# Designing a minibinder for a carboxypeptidase regulatory-like domain

A loop histidine, able both to pack against other side chains and to form hydrogen bonds, lies near three aromatic strand residues at the site considered here. The target is a carboxypeptidase regulatory-like domain-containing protein from Planctomycetota, possibly a single domain of it, and the binder is a helical minibinder of 70 residues. All structures and effects on binding come from computer prediction, and none has been measured.

Target sequence: MTLTRRAAVAALFVLTCSALSCGGPKRKPTYPTEGTLLLAGKPVGGVTVFLYSTDANETEPTHPFATTNPDGTFSLTTSAQNDGAPAGEYIVTLLYEPLDSPLARAKGKPPTFDKKYSDPKTSPLRAKIENKPKNTLDPFDVR

Starting binder: SRRRDAIVAEFRREFPLFARDQIEAMLDNQLDRYEAAGPVRSERDLRAVVRRARRVLRRPYEHIVRNGYQ

The two are predicted to dock like this:
Amino acid sequence: MTLTRRAAVAALFVLTCSALSCGGPKRKPTYPTEGTLLLAGKPVGGVTVFLYSTDANETEPTHPFATTNPDGTFSLTTSAQNDGAPAGEYIVTLLYEPLDSPLARAKGKPPTFDKKYSDPKTSPLRAKIENKPKNTLDPFDVR
Amino acid sequence: SRRRDAIVAEFRREFPLFARDQIEAMLDNQLDRYEAAGPVRSERDLRAVVRRARRVLRRPYEHIVRNGYQ
């Protein structure tokens, strides 16, 4: 192999890597966001939190989500773990889905939420996320 | 891996309004939740993770498709 052919292979590899960085999907910036979920004043884990943008002009909505920890805390994810959510106002829904692990089947009864929290048309829960390095939502205390 | 790519492809077909990175983030979130309770040691464990991820996504997806921001 001549020196020229070795250089050509190395150049091709570099160009391939560059192409990947140029072709990424368009995304709004996200801002780290934490919150806490309480059921009748007590933390509740294993609940999926979904956010629905209230911006009527949004053409490419993102769907920030989280699953609550046993202490009721959660951190929003949109496109990468714990990256938060785009700035804006959101309707928040709650859904409990049991974890199918024997070790997580839990100690006690599954949580029960008012049905209104599972539907963005009826949920009273709201979140406002601002363009700042950390958003901490007021706790959601539901029945 | 081929298994991860196949699962992601299934979710992209089922939930086309979710971007690939959102689907991957949801799957990784559900895997992390499962692993916090115990290791994923078998195909049965992986199927449980996938099944829960699908259930978690389905209702929000239906609301988005049929009702927009609702």
């Amino acid at each position: 192999m001549t020196l020229t052919r070795r250089a050509a292979v190395a150049a091709l590899f570099v160009l391939t890597c560059s192409a990947l960085s140029c072709g990424g999907p368009k995304r709004k910036p996200t801002y780290p966001t934490e919150g806490t979920l309480l059921l009748a004043g007590k933390p509740v884990g294993g609940v999926t939190v979904f956010l629905y943008s209230t911006d009527a002009n949004e053409t490419e909505p993102t769907h920030p989500f989280a699953t609550t920890n046993p202490d009721g805390t959660f951190s929003l994810t949109t496109s990468a773990q714990n990256d938060g959510a785009p700035a804006g106002e959101y309707i928040v829904t709650l859904l409990y889905e049991p974890l199918d692990s024997p070790l997580a089947r839990a100690k006690g009864k599954p949580p029960t939420f008012d049905k209104k929290y599972s539907d963005p048309k009826t949920s009273p829960l709201r979140a406002k996320i601002e363009n700042k390095p950390k958003n901490t939502l007021d706790p959601f205390d539901v029945r | 891996s081929r298994r991860r790519d196949a699962i992601v492809a299934e979710f992209r077909r089922e939930f086309p309004l979710f971007a690939r990175d959102q689907i991957e983030a949801m799957l990784d979130n559900q895997l992390d939740r499962y692993e916090a309770a115990g290791p994923v040691r078998s195909e049965r464990d992986l199927r449980a993770v996938v099944r829960r991820a699908r259930r978690v996504l389905r209702r929000p997806y239906e609301h988005i498709v049929r009702n927009g921001y609702q």

Each design is made from the working design, the best so far, and compared with it. Mutations are always in the binder.

Design 1. Q22→E/P60→R changes a helix 2 glutamine that grazes the target around the loop histidine, H63, and a helix 3 proline resting on target F50 and Y52. Predicted binding is greatly improved, and both mutations are kept. E22 hydrogen-bonds to the side chain and backbone of target H63. R60 retains the aromatic contacts and hydrogen-bonds to the backbone of target L51, H63 and P64. Both residues probably help fix the binder against this loop, although their shares cannot be separated here.

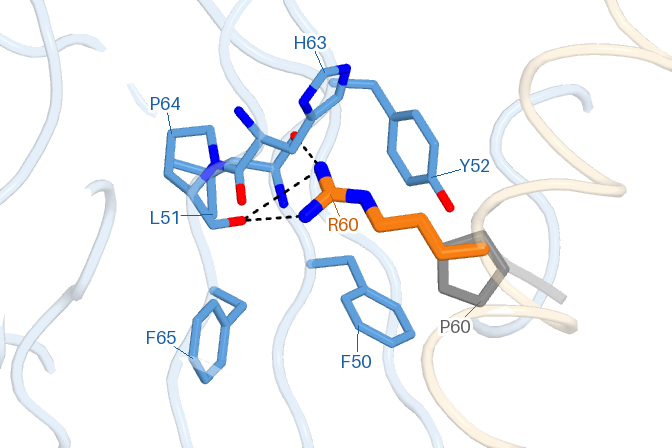
P60→R near target F50, L51, Y52, H63 and P64, with the old side chain gray, the new one orange and target residues blue. In every panel, a dashed line is a polar contact in that particular model; only those that persist from model to model count as bonds in the text.

Design 2. E22→V/D45→Y replaces the glutamate bonded to target H63 and a helix 3 aspartate with no stable partner. The modelled interaction gets much weaker. V22 only brushes target H63, while Y45 lies against target L99 and S101. Valine's side chain cannot hydrogen-bond, and that loss probably outweighs the added packing.

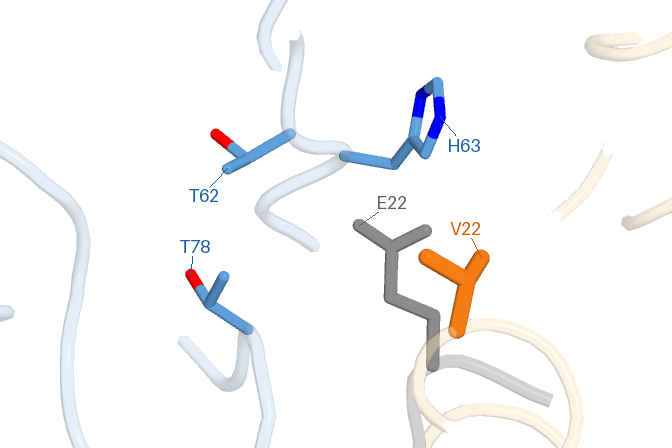
E22→V beside target T62, H63 and T78.

Design 3. A36→T/G38→E alters a helix 2 alanine without lasting target contact and a loop glycine at the edge of target L103. Predicted binding is essentially unchanged, so neither is kept. T36 finds no partner, while E38 hydrogen-bonds to target S101 and touches L103. Extra contact here seems to be worth little.

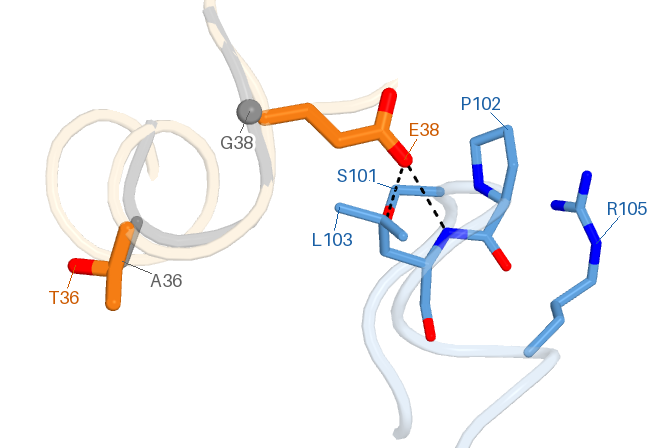
A36→T/G38→E with target S101, P102 and L103.

Design 4. M26→N/R52→H exchanges a helix 2 methionine on target F65 and a helix 3 arginine salt-bridged to target E97. The pair performs about as well as the working design in silico and is set aside. N26 still meets target F65, and H52 rests against target E97 and L99. The salt bridge appears dispensable when packing remains.

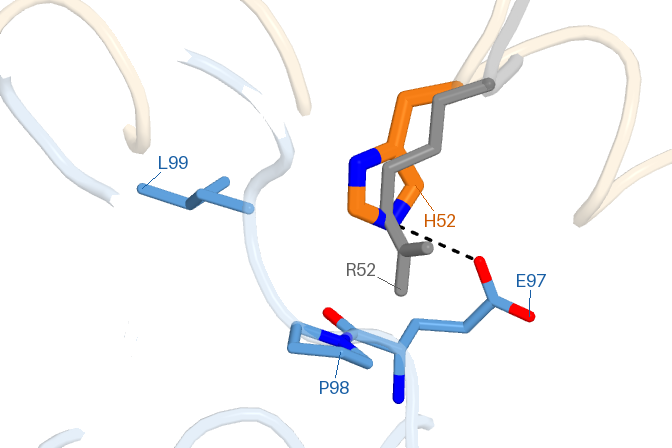
R52→H beside target E97, P98 and L99.

Design 5. A37→D/D45→M changes a helix 2 alanine that skims target L99 and L103, along with the unpartnered aspartate. Predicted affinity hardly moves, and the working design stays. D37 remains marginal and M45 makes no steady contact, which may explain the tolerance.

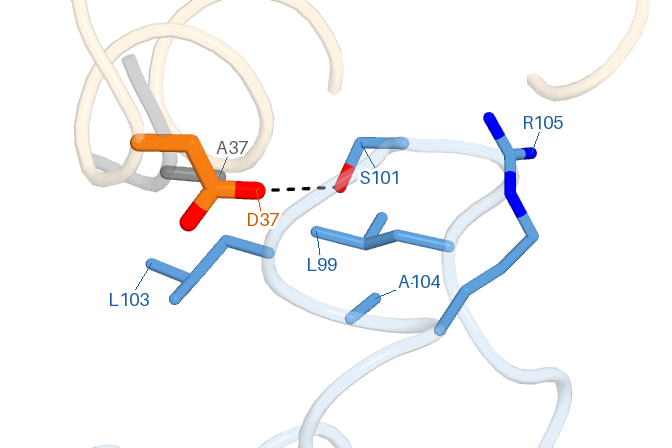
A37→D near target L99, L103 and A104.

Design 6. N29→H/D32→R acts on helix 2, where the asparagine touches target F65 and hydrogen-bonds to T67, and the aspartate scarcely reaches target Q81. The modelled interaction gets stronger, and this becomes the working design. H29 preserves the hydrogen bond and packs against both target F65 and T67, while R32 hydrogen-bonds to target Q81. The broader ring, the longer reach of arginine, or both could account for the gain.

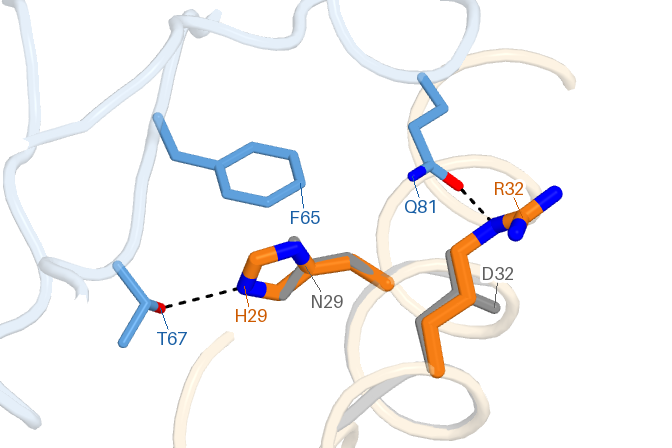
N29→H/D32→R with target F65, T67 and Q81, the old binder superimposed on the new pose.

Design 7. R4→Y/Y34→T replaces a helix 1 arginine lying on target F13 and T16 and a helix 2 tyrosine just within reach of target L99. Predicted binding stays level, and neither mutation is retained. Y4 contacts target L12 and T16, and T34 remains peripheral. One patch of packing seems to substitute for another.

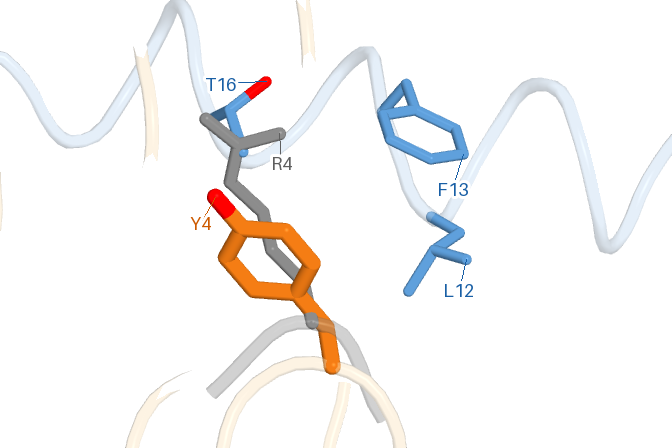
R4→Y beside target L12, F13 and T16.

Design 8. D21→R/R60→L changes a helix 2 aspartate that pairs with target R27 and hydrogen-bonds to S79, plus the arginine bonded to the target backbone. Predicted affinity is lower. R21 puts a positive charge beside target R27, and L60 covers target F50 and Y52 without the backbone hydrogen bonds. Repulsion and lost bonding are both plausible causes.

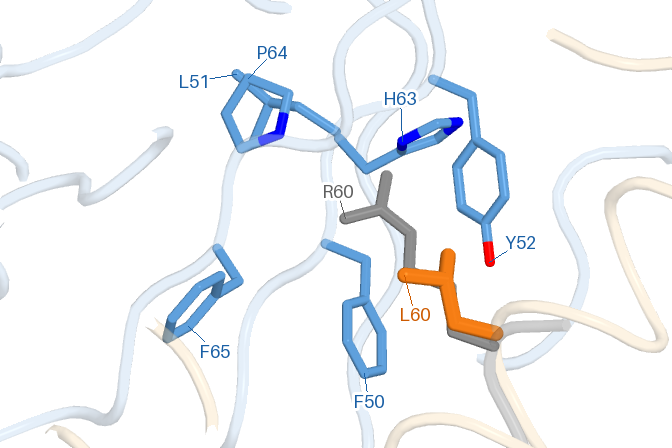
R60→L among target F50, L51, Y52, H63 and P64.

Design 9. D21→N/E22→L replaces two acids that both form salt bridges with target R27 in the working design, and that hydrogen-bond to target S79 and H63, respectively. This design underperforms in silico. N21 merely rests on target S79, and L22 on target H63 and F65. Packing alone apparently cannot replace the charged, hydrogen-bonded network.

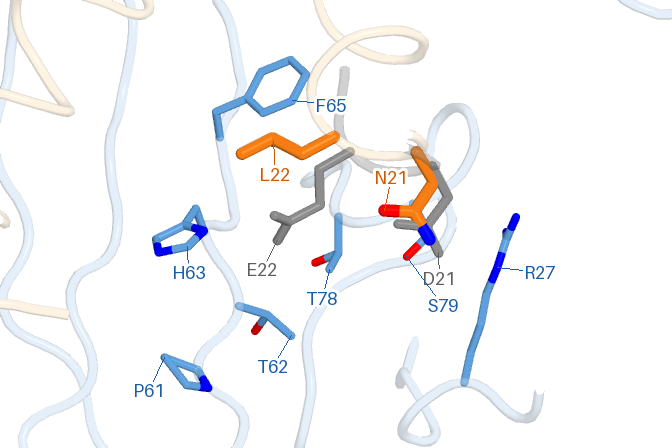
D21→N/E22→L with target R27, H63, F65 and S79.

Design 10. A19→P/E22→Q alters a loop alanine in glancing contact with target R27 and the glutamate linking target R27 and H63. Predicted binding is reduced. P19 makes little contact. Q22 still bonds to the backbone of target H63, but loses the bond to its ring and the salt bridge. This suggests that the carboxylate matters, although proline could also affect the binder's loop.

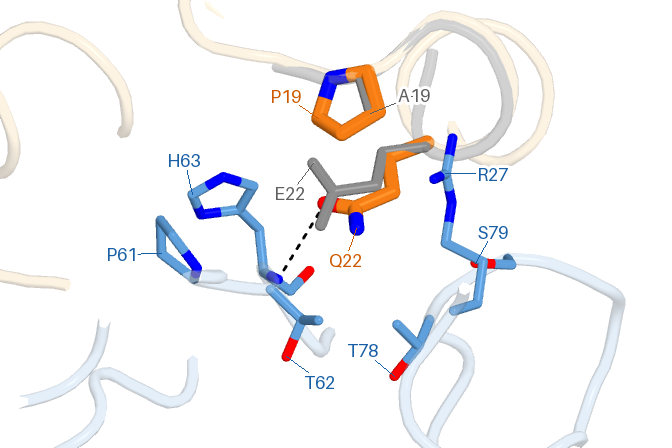
A19→P/E22→Q near target R27, T62, H63 and T78.

Design 11. E22→Q/R60→P restores the starting residues at two positions that hydrogen-bond to target H63. Predicted affinity is far lower. Q22 now bonds to the backbone of target P61, and P60 only packs against target F50 and Y52. The drop exceeds that of design 10, which also carries Q22, suggesting that R60 makes its own contribution.

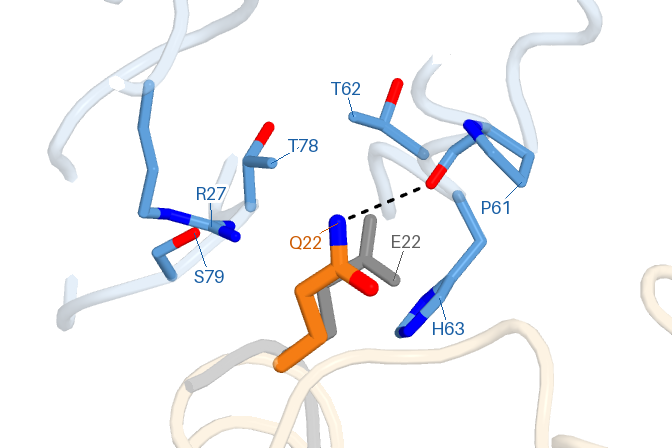
E22→Q beside target R27, P61 and H63.

Design 12. F18→L/H29→G replaces a loop phenylalanine on target H63 and the histidine on target F65 and T67. The modelled interaction becomes much weaker. L18 still touches target H63, whereas G29 has no lasting contact. Glycine removes packing and a hydrogen bond and may loosen helix 2, making it the likelier cause, though L18 may contribute.

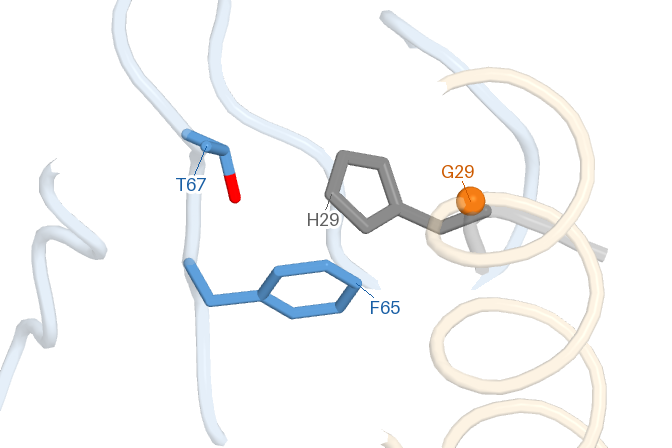
H29→G opposite target F65 and T67.

Design 13. Y34→F/A37→L changes two helix 2 residues that only graze target L99. Predicted binding is about the same, and the working design stands. Both new side chains settle against target L99, with F34 also reaching target S101 and L37 reaching target L103 and A104. As in design 3, more contact with this stretch seems to add little.

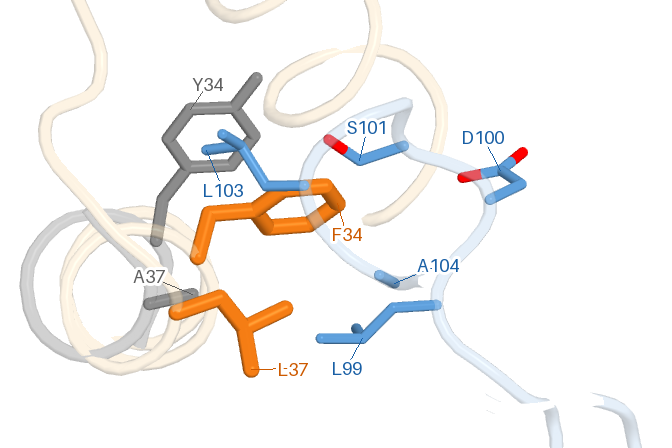
Y34→F/A37→L with target L99, S101, L103 and A104.

Design 14. E22→Q/R60→N puts neutral amides in place of the glutamate bonded to target R27 and H63 and the arginine bonded to the target backbone. The design underperforms by a wide margin in silico. The binder shifts, with Q22 bonding to the backbone of target H63 and T77, and N60 to target Y52. Binder D21 loses target R27 and S79. Asparagine is probably too short to reproduce arginine's bonds, and glutamine cannot form a salt bridge.

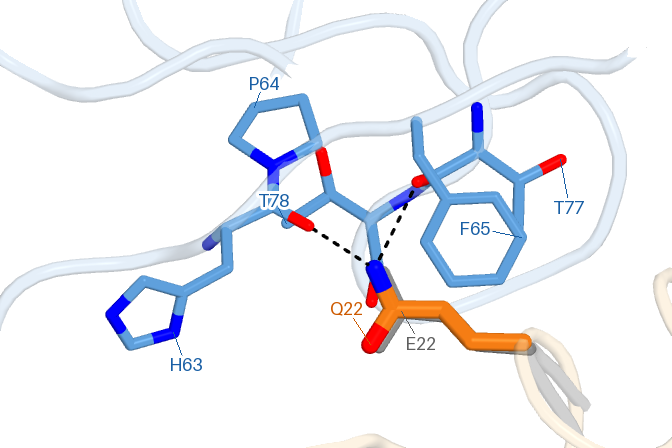
E22→Q near target H63, F65, T77 and T78, the old binder superimposed on the new pose.

Design 15. R59→Y/Y69→F changes a helix 3 arginine on target L95 and a tyrosine in the terminal loop on target Y52 and P120. Predicted affinity is higher, and both mutations join the working design. Y59 spans target F50 and L95, while F69 keeps the same partners as before. Elsewhere, binder R33 gains a salt bridge to target E97 as binder R55 loses one. A better match to the nonpolar strand surface is a likely reason, but neither mutation is tested alone.

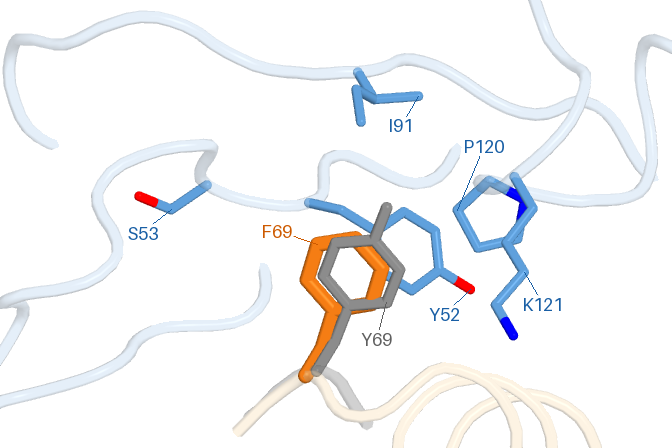
Y69→F beside target Y52, P120 and K121.

Design 16. M26→H/R41→S replaces the methionine on target F65 and a loop arginine close to the like-charged target R6. The modelled interaction is no stronger or weaker to speak of, so the pair is left behind. H26 maintains contact with target F65, and S41 has no steady partner. Any relief of repulsion may be offset by lost packing.

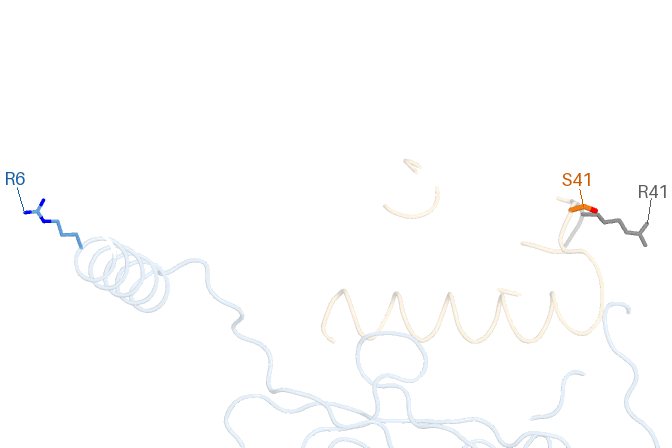
R41→S near target R6.

Design 17. R32→D/Y34→H alters the arginine resting on target Q81 and the tyrosine that now touches target L99 and hydrogen-bonds to D100. Predicted binding is effectively unchanged, and neither is adopted. D32 hydrogen-bonds to target Q81, while H34 loses steady contact. A neutral glutamine can bond with either charge, which may explain the tolerance at position 32 and hints that H29 matters more in design 6.

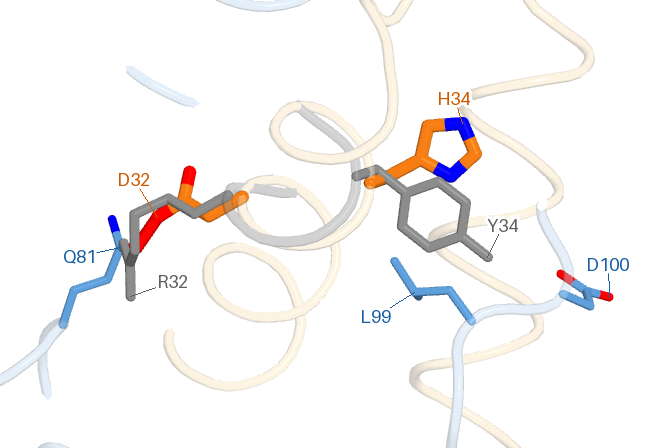
R32→D/Y34→H with target Q81, L99 and D100.

The best binder overall is design 15, which carries Q22→E/N29→H/D32→R/R59→Y/P60→R/Y69→F. It far outperforms the starting binder in silico, and its interface is predicted with confidence.

Final binder: SRRRDAIVAEFRREFPLFARDEIEAMLDHQLRRYEAAGPVRSERDLRAVVRRARRVLRYRYEHIVRNGFQ

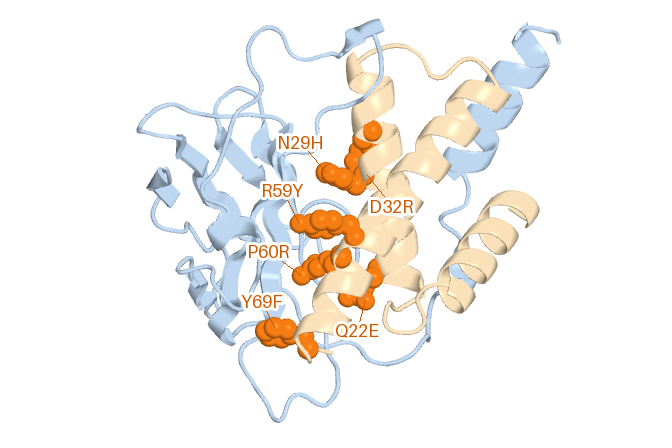
The whole final complex, with the target pale blue, the binder pale orange and side chains that differ from the start as orange spheres.

The predictions favor a binder that hydrogen-bonds to the loop around target H63 and covers the neighboring aromatic residues. At binder position 22 they favor glutamate, which links target H63 and R27, with aspartate at 21 engaging target R27 and S79. At 60 they favor arginine, long enough to lie across target F50 and bond to the target backbone. Position 29 suits a side chain such as histidine that both packs on target F65 and bonds to T67. Aromatic residues at 59 and 69 suit target F50 and L95, and Y52 and P120, respectively. Because the mutations come in pairs, these individual preferences are inferences.

The predictions disfavor neutral residues at 22, short side chains at 60, glycine at 29 and probably positive charge beside target R27. Binder positions 4, 26, 32, 34, 36 to 38, 41 and 52 tolerate the replacements tried, and extra packing against target L99 to A104 brings no evident gain in predicted binding.